# A nanobody against a DUF2489 domain-containing protein

The target is a DUF2489 domain-containing protein from Paenibacillaceae.

Target sequence: MTDMDQNNIEEAIKVLEDMITERIPIHLGCHLLSAMHHSGNELIWYDFDEYYYDLSDIPLPGEYELWNQEALKIKLKKLEENKESVLSMAKKMLDEIKGL

Starting nanobody, numbered sequentially rather than by an antibody scheme: EVQLVESGGGLVQAGGSLRLSCAASGSIDIIDLSGWYRQAPGKQRVVVASIYIDGLTIYSNSVKGRFTISRDNAKNTVYLQMNSLKPEDTAVYYCWLFDESQPMYWGQGTQVTVSS

Co-folded model of the target and the binder:
Amino acid sequence: MTDMDQNNIEEAIKVLEDMITERIPIHLGCHLLSAMHHSGNELIWYDFDEYYYDLSDIPLPGEYELWNQEALKIKLKKLEENKESVLSMAKKMLDEIKGL
Amino acid sequence: EVQLVESGGGLVQAGGSLRLSCAASGSIDIIDLSGWYRQAPGKQRVVVASIYIDGLTIYSNSVKGRFTISRDNAKNTVYLQMNSLKPEDTAVYYCWLFDESQPMYWGQGTQVTVSS
């Protein structure tokens, strides 16, 4: 493990902690994690990417007023229905990263 | 009310460089996280790069090593230096700013076109 690998892990830790504490919207956190696909423990990152695909079409805050409001309600309901599962995966990812 | 003004896009040949700027106007003293998305025609928007107020940077794997995000807190401006551009970098690039106490703000988008 090199300093560069450790620094990439620090980036993931920061995003995961912000998601878990809800300092950022969870789907913003998903976008950030998906972008920084990390070599290493590939299986949990691939599992996370599959969660991300389900949420990738949900608008971020600041886009809400640009959407049809009935369509927006459907997307935000989908986000709320998946919130606990996403946060549970984020906690598992964080535990695995920190335990290693 | 905060407005984001993006600049620096355009047409460039493969291997070239562009520098995007995103200046925030209005009363925004603290930006916890800021960054750039891009959206290519017919594709979903994806994160390009992000930067936390403490300087921690996040890059997509497709741009890491070629793009550099930076910020100037005195000017409330975020920059994206794009080097070694490829045709697959062609997209509309959107600046965004986030703070927990304020709504997330988005720019109007700037077109970047990279010809082969």

All structures and changes in binding described here are predictions, not measurements.

## L33P+I58T+E100A

Variant L33P+I58T+E100A has far lower predicted affinity than the parent sequence, here the starting nanobody. In the parent, binder I58 rests against target E11, L32 and M36, binder E100 lies against target R23, and binder L33 grazes the surface. The variant cannot be placed reliably, so its contacts are unknown. Proline may distort CDR1 and threonine may weaken the hydrophobic packing, but their effects cannot be separated.

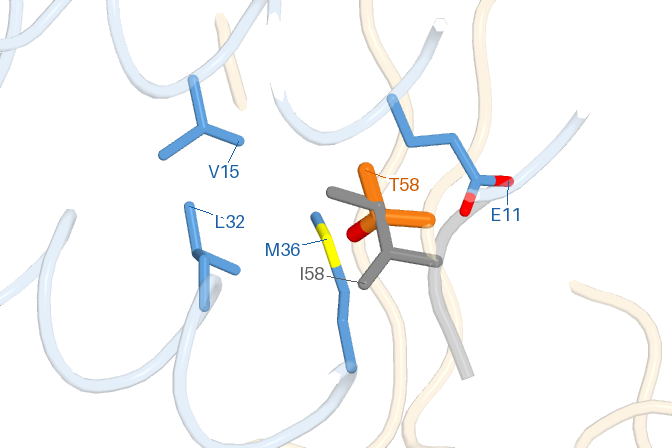
I58T beside target E11, V15, L32 and M36, with the old side chain gray, the new one orange and target residues blue. Only one of the repeated predictions is pictured each time, with dashes for its possible hydrogen bonds; the text goes by what most predictions agree on, which may be fewer bonds.

## D32Y

Applied to this binder, D32Y is predicted to benefit binding. The CDR1 aspartate has no lasting contact, whereas tyrosine hydrogen-bonds to target D18 and packs against D18, R23 and I24. Binder D54 also gains a salt bridge to target K14. The likely explanation is that a short acid is a poor neighbor for a carboxylate, while tyrosine offers reach, a donor and a broad ring. D32Y joins the parent sequence.

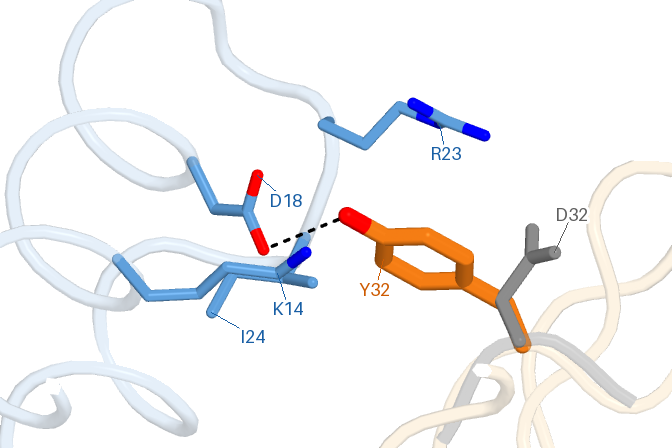
D32Y with target K14, D18, R23 and I24.

## F98Y

Predicted binding with F98Y holds. The CDR3 ring stays on target I24 and P25 and trades packing against target R23 for a hydrogen bond to its backbone. Meanwhile, binder W106 loses its hydrogen bond to the target P61 backbone, which may offset the gain. The change is not kept.

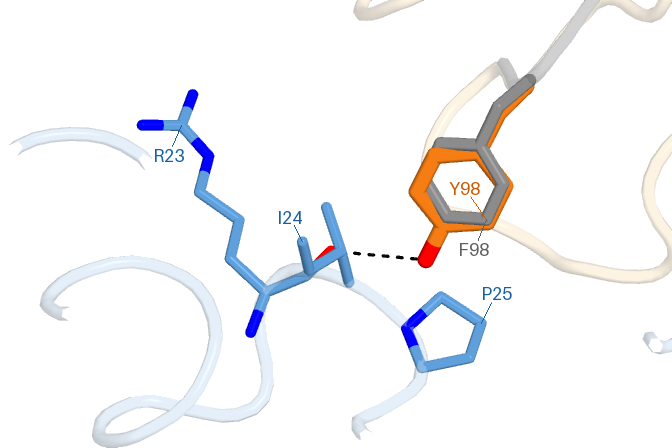
F98Y beside target R23, I24 and P25.

## S50I+L56F+T57N

Variant S50I+L56F+T57N has much lower predicted affinity than the parent. Within CDR2, I50 presses on target L32, which serine only brushes; F56 keeps leucine's contacts with target E10, E11 and K14; and N57 stays marginal. Despite some gains elsewhere, binder Y37 loses its packing on target H31, and binder M104 and W106 come off target L60. Added bulk may be shifting the nanobody on its site.

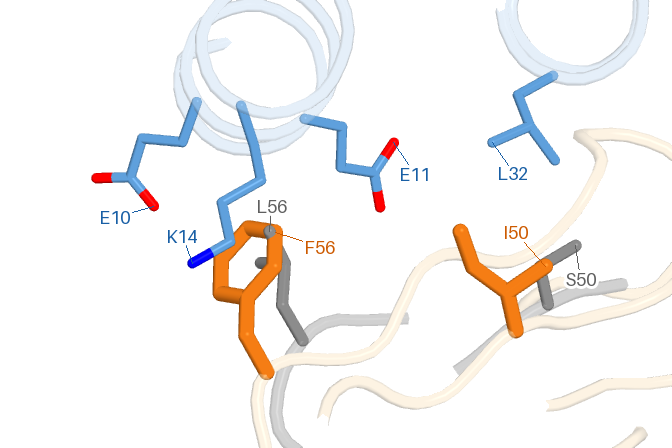
L56F and S50I with target E10, E11, K14 and L32.

## I30P

I30P is predicted to be neutral for binding. Neither residue at this CDR1 position engages the target steadily, which probably explains the tolerance, although binder Y32 loses packing on target I24 and binder N61 on target H37. The parent sequence stays as it is.

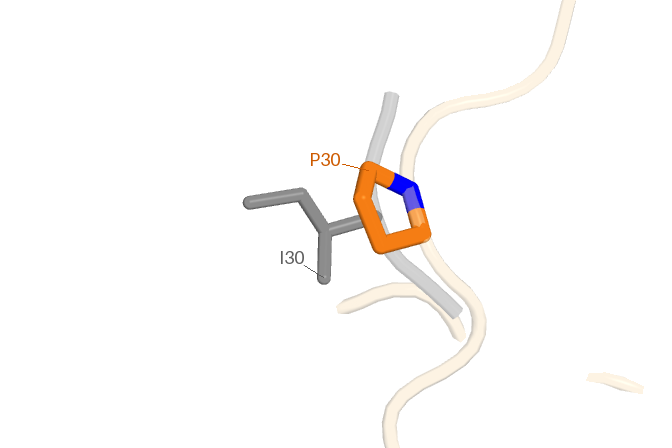
I30P, with no target residue near enough to be drawn.

## Y32H+Y52F+L56F

Predicted binding with Y32H+Y52F+L56F worsens sharply. Binder H32 hydrogen-bonds to target D18 and R23 but lacks tyrosine's packing on D18 and I24. Binder F52, with no hydroxyl, loses target D18 and keeps K14, while binder F56 retains the same partners. Thinner coverage around target D18 could contribute, as could the loss of binder Y37's packing on target H31 and binder W106's bond to target P61.

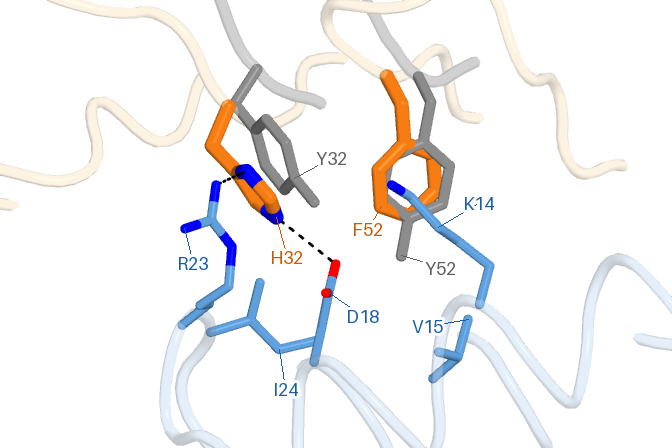
Y32H and Y52F with target K14, V15, D18, R23 and I24.

## Y32Q+L56F+P103N

Variant Y32Q+L56F+P103N has lower predicted affinity than the parent. Glutamine keeps none of tyrosine's hold on target D18, R23 and I24. Binder F56 again finds no new partner, and N103 gives up a faint touch on target P61 and G62. New polar contacts form elsewhere, but binder E100 loses a salt bridge to target R23. Removal of the tyrosine is a plausible cause, though it is not isolated.

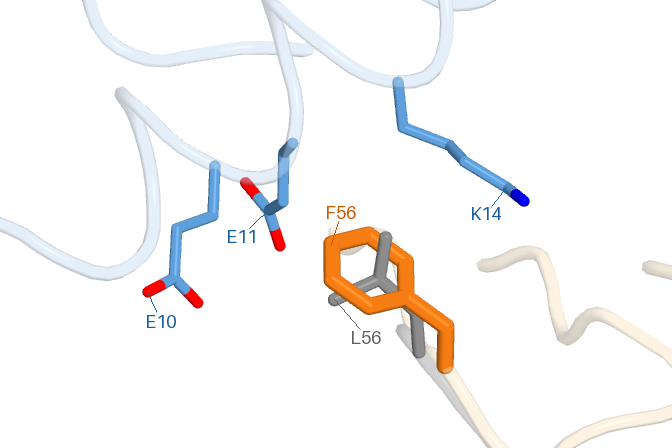
L56F beside target E10, E11 and K14.

## L33I+S50D+T57V

In this binder, L33I+S50D+T57V is predicted to be strongly detrimental. Binder I33 and V57 make only glancing contacts, while D50 sits against target L32. Placing a carboxylate against leucine probably costs hydration without supplying a partner. Binder W96 and F98 gain packing, but binder V47 leaves target L32, and the main-chain hydrogen bond between binder N61 and target A35 disappears.

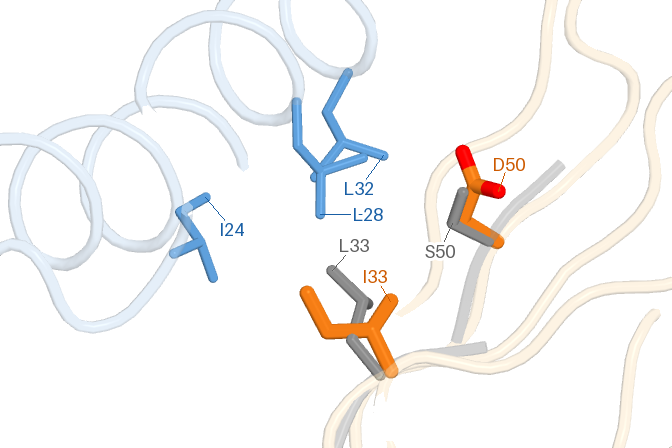
L33I and S50D with target I24, L28 and L32.

## I53D

Predicted binding with I53D is essentially unchanged. Neither side chain at this CDR2 position has a steady target contact, so the new charge can presumably remain in water. Binder Y32 loses its packing on target I24 without evident cost. The parent keeps isoleucine.

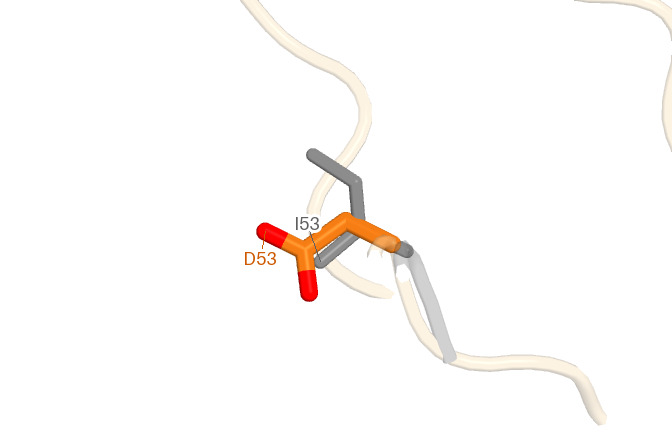
I53D, with no target residue close enough to show.

## S34T+F98Y+P103N

Variant S34T+F98Y+P103N has higher predicted affinity than the parent. The contacts do not explain why. Binder position 34 has no steady contact before or after, Y98 keeps target I24 and P25 but loses R23, and N103 drops proline's light touch on target P61 and G62. The salt bridge from binder D54 to target K14 also goes. Since F98Y alone is neutral, the gain presumably involves the other changes or the combination. All three join D32Y in the parent sequence.

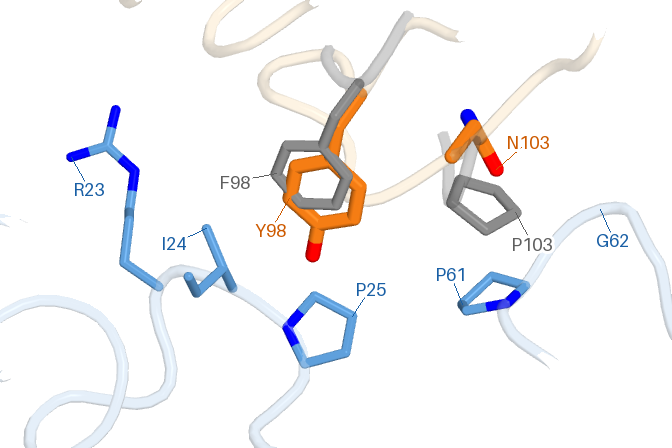
F98Y and P103N with target R23, I24, P25, P61 and G62.

## L33F

Applied to the new parent, L33F is predicted to be neutral. Leucine only skims target I24, L28 and L32, whereas phenylalanine settles onto the latter two. Binder Y37 gains contacts with target L28 and H31, but binder Y32 loses target I24 and binder M104 loses target L28. The ring seems merely to redistribute packing, and it is not retained.

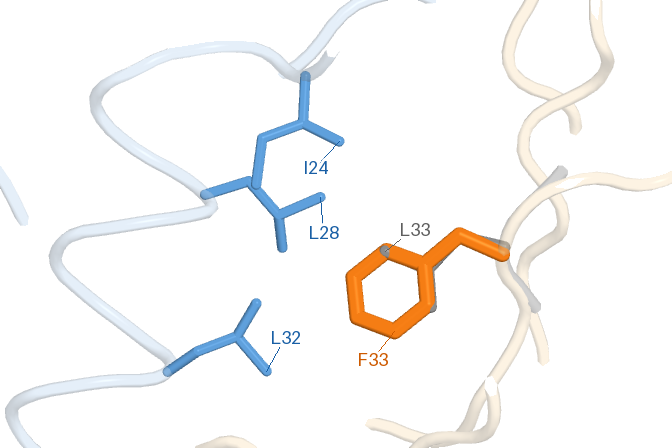
L33F beside target I24, L28 and L32.

## E100K

Modelled binding with E100K holds. In this parent the CDR3 glutamate only grazes target R23, and lysine makes no persistent contact. Tolerance of a charge reversal suggests that this pairing contributes little here. Glutamate stays.

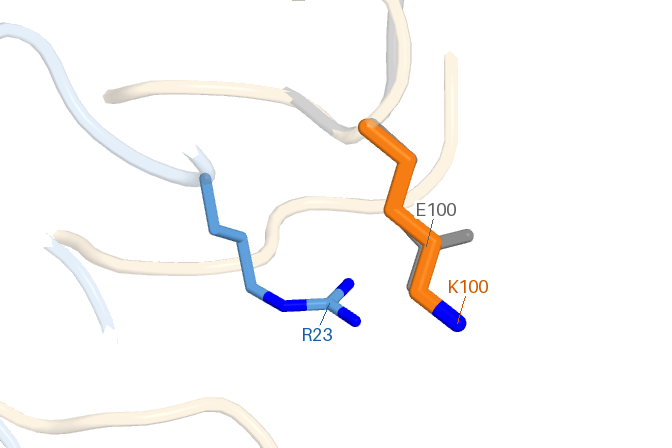
E100K near target R23.

## Y32S+Y98I+E100K

Variant Y32S+Y98I+E100K has lower predicted affinity than the parent. Serine loses all of binder Y32's contacts with target D18, R23 and I24, and binder I98 keeps target I24 but not P25. K100 again has no steady partner. Because E100K alone is neutral, the cost probably comes from losing one or both rings.

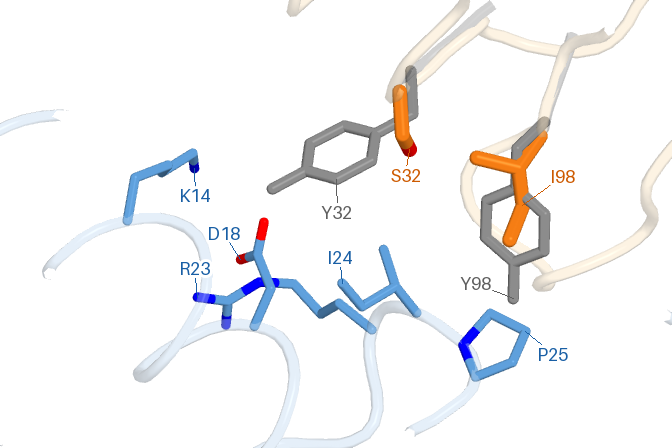
Y98I and Y32S with target K14, D18, R23, I24 and P25.

## S50R

S50R is predicted to be highly detrimental to binding. Locally it looks attractive: where serine hardly reaches target L32, arginine packs against it, hydrogen-bonds to its backbone and forms a salt bridge with target E11. But binder Y37 loses packing on target H31 and L60, binder Y32 loses target I24, and binder D54 approaches the like charge of target E10. The inference, consistent with the isoleucine and aspartate variants, is that position 50 has little room, so a larger residue makes contacts at the expense of the wider interface.

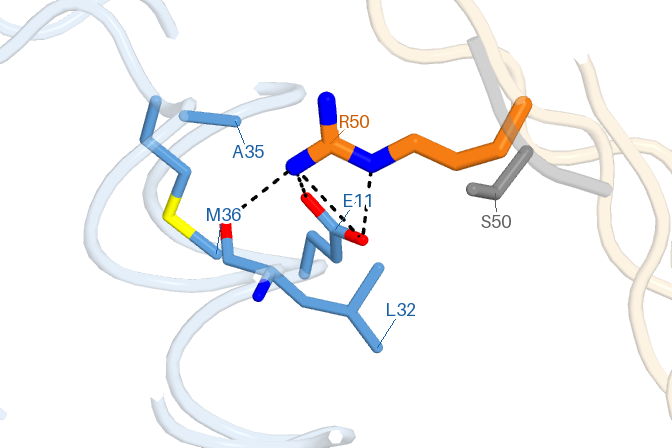
S50R with target E11, L32, A35 and M36.

## L33Y

Predicted binding with L33Y worsens. In place of leucine's light contacts, tyrosine packs against target L32, but it lacks phenylalanine's contact with target L28. The gains and losses elsewhere match those of L33F. The difference is a hydroxyl, which may be hard to accommodate among the target's aliphatic side chains.

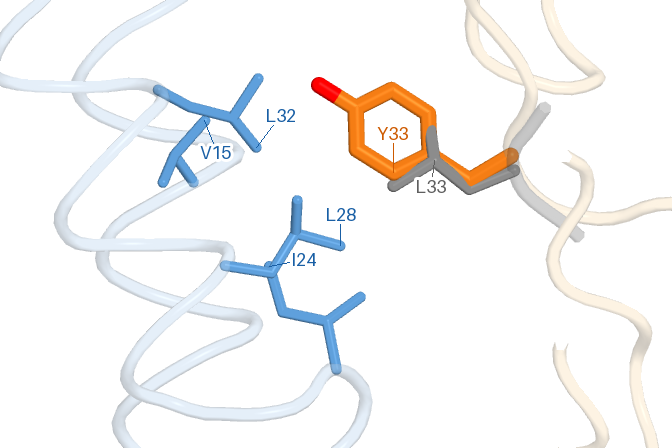
L33Y beside target V15, I24, L28 and L32.

## I58L

Variant I58L has predicted affinity similar to the parent's. Both isomers lie against target E11, L32 and M36, and binder N61 picks up packing on target M36. This patch appears to accept either aliphatic shape. The parent keeps isoleucine.

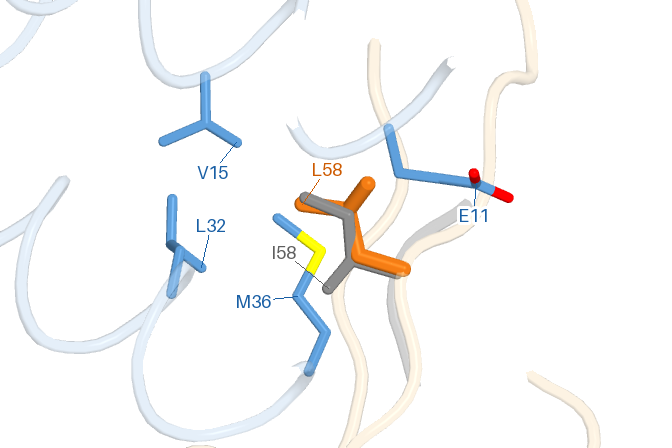
I58L with target E11, V15, L32 and M36.

## Y52F

On its own, Y52F is predicted to be neutral. The ring stays against target K14 but loses both its hydrogen bond and its packing with target D18. The hydroxyl thus seems dispensable, at least while binder Y32 is there to engage that aspartate. The change is not carried forward.

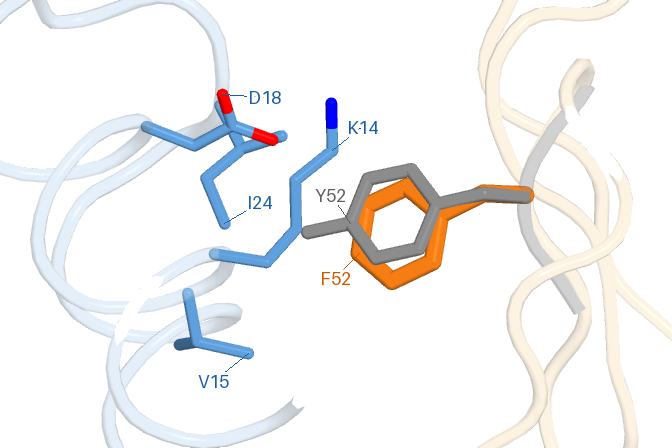
Y52F beside target K14, V15, D18 and I24.

## S50R+Y52F+M104F

Predicted binding with S50R+Y52F+M104F worsens greatly, and no dependable model of the complex emerges. S50R, very damaging alone, could account for this, whereas Y52F alone is tolerated. In the parent, binder M104 fits among target L28, L60 and P61; whether a rigid ring suits that space remains unresolved.

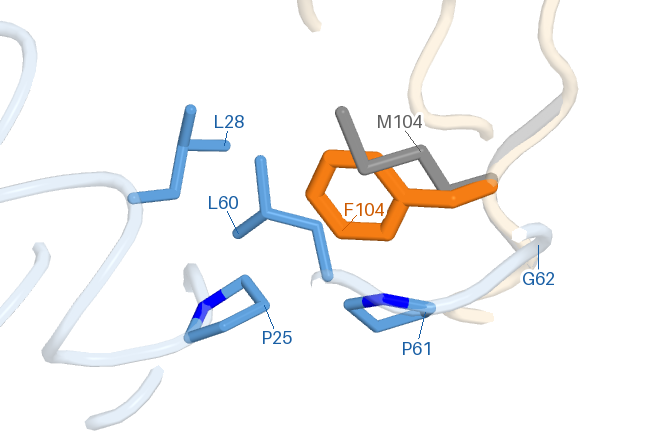
M104F laid onto the parent's pose, with target P25, L28, L60, P61 and G62.

## Y98L

Predicted binding with Y98L holds. Leucine preserves tyrosine's packing against target I24 and P25, and binder D54 regains its salt bridge to target K14. Nonpolar coverage seems to matter more here than aromaticity. The parent sequence is unchanged.

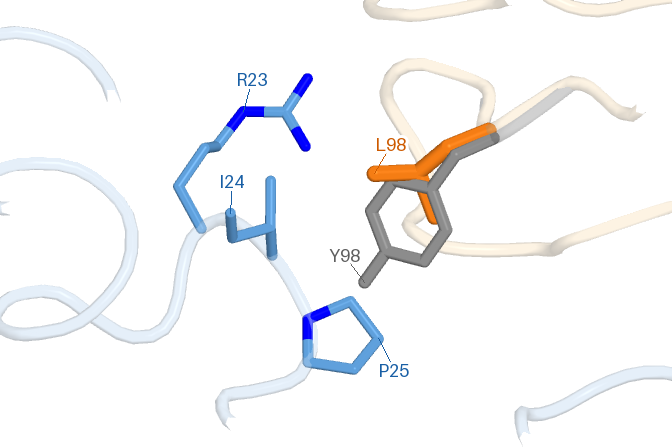
Y98L with target R23, I24 and P25.

## D32Y+S34T+F98Y+P103N

The best design overall carries D32Y+S34T+F98Y+P103N. It is predicted to bind far better than the starting nanobody, with moderate confidence in the modelled interface.

Final sequence: EVQLVESGGGLVQAGGSLRLSCAASGSIDIIYLTGWYRQAPGKQRVVVASIYIDGLTIYSNSVKGRFTISRDNAKNTVYLQMNSLKPEDTAVYYCWLYDESQNMYWGQGTQVTVSS

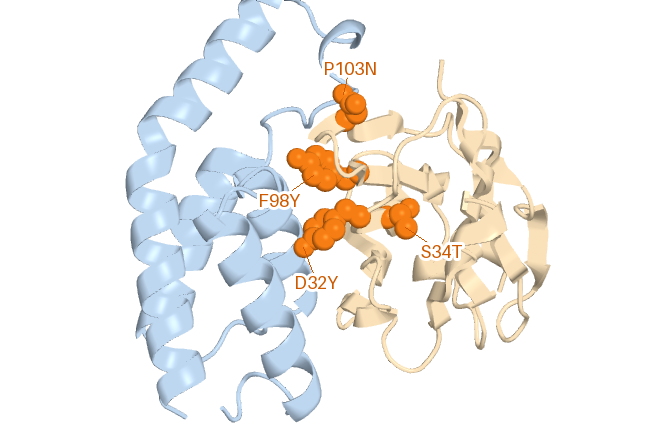
The final complex, with the target pale blue, the binder pale orange and side chains that differ from the start as orange spheres.

## What this target wants from a binder

The predictions most clearly favor tyrosine at binder position 32, hydrogen-bonding to target D18 and covering R23 and I24. Every variant that replaces it fares worse, although each carries other changes. They also favor S34T+F98Y+P103N as a set, for reasons the contacts do not reveal.

Several packing positions allow some latitude. Binder position 98 accepts phenylalanine, tyrosine or leucine against target I24 and P25; position 52 accepts tyrosine or phenylalanine against target K14; and position 58 accepts isoleucine or leucine against target L32 and M36. Single changes at the peripheral binder positions 30, 53 and 100 make little predicted difference.

Much of the remaining modelled interface comes from the framework and CDR3. Binder Y37, V47, W96, M104 and W106 cover a largely nonpolar surface including target L28, H31, L32, A35 and L60. Binder R45 pairs with target E63, binder K64 with target D5, and binder N61 bonds to the target backbone at A35 and M36. None of these is changed alone, so their importance is inferred from the structure.

The predictions favor keeping serine at binder position 50 and avoiding bulk or charge there, even when it brings a salt bridge. They prefer leucine or phenylalanine to tyrosine at position 33. Leucine is also the safer choice at position 56, since phenylalanine appears only in combinations with weaker predicted binding, though its own effect is never isolated.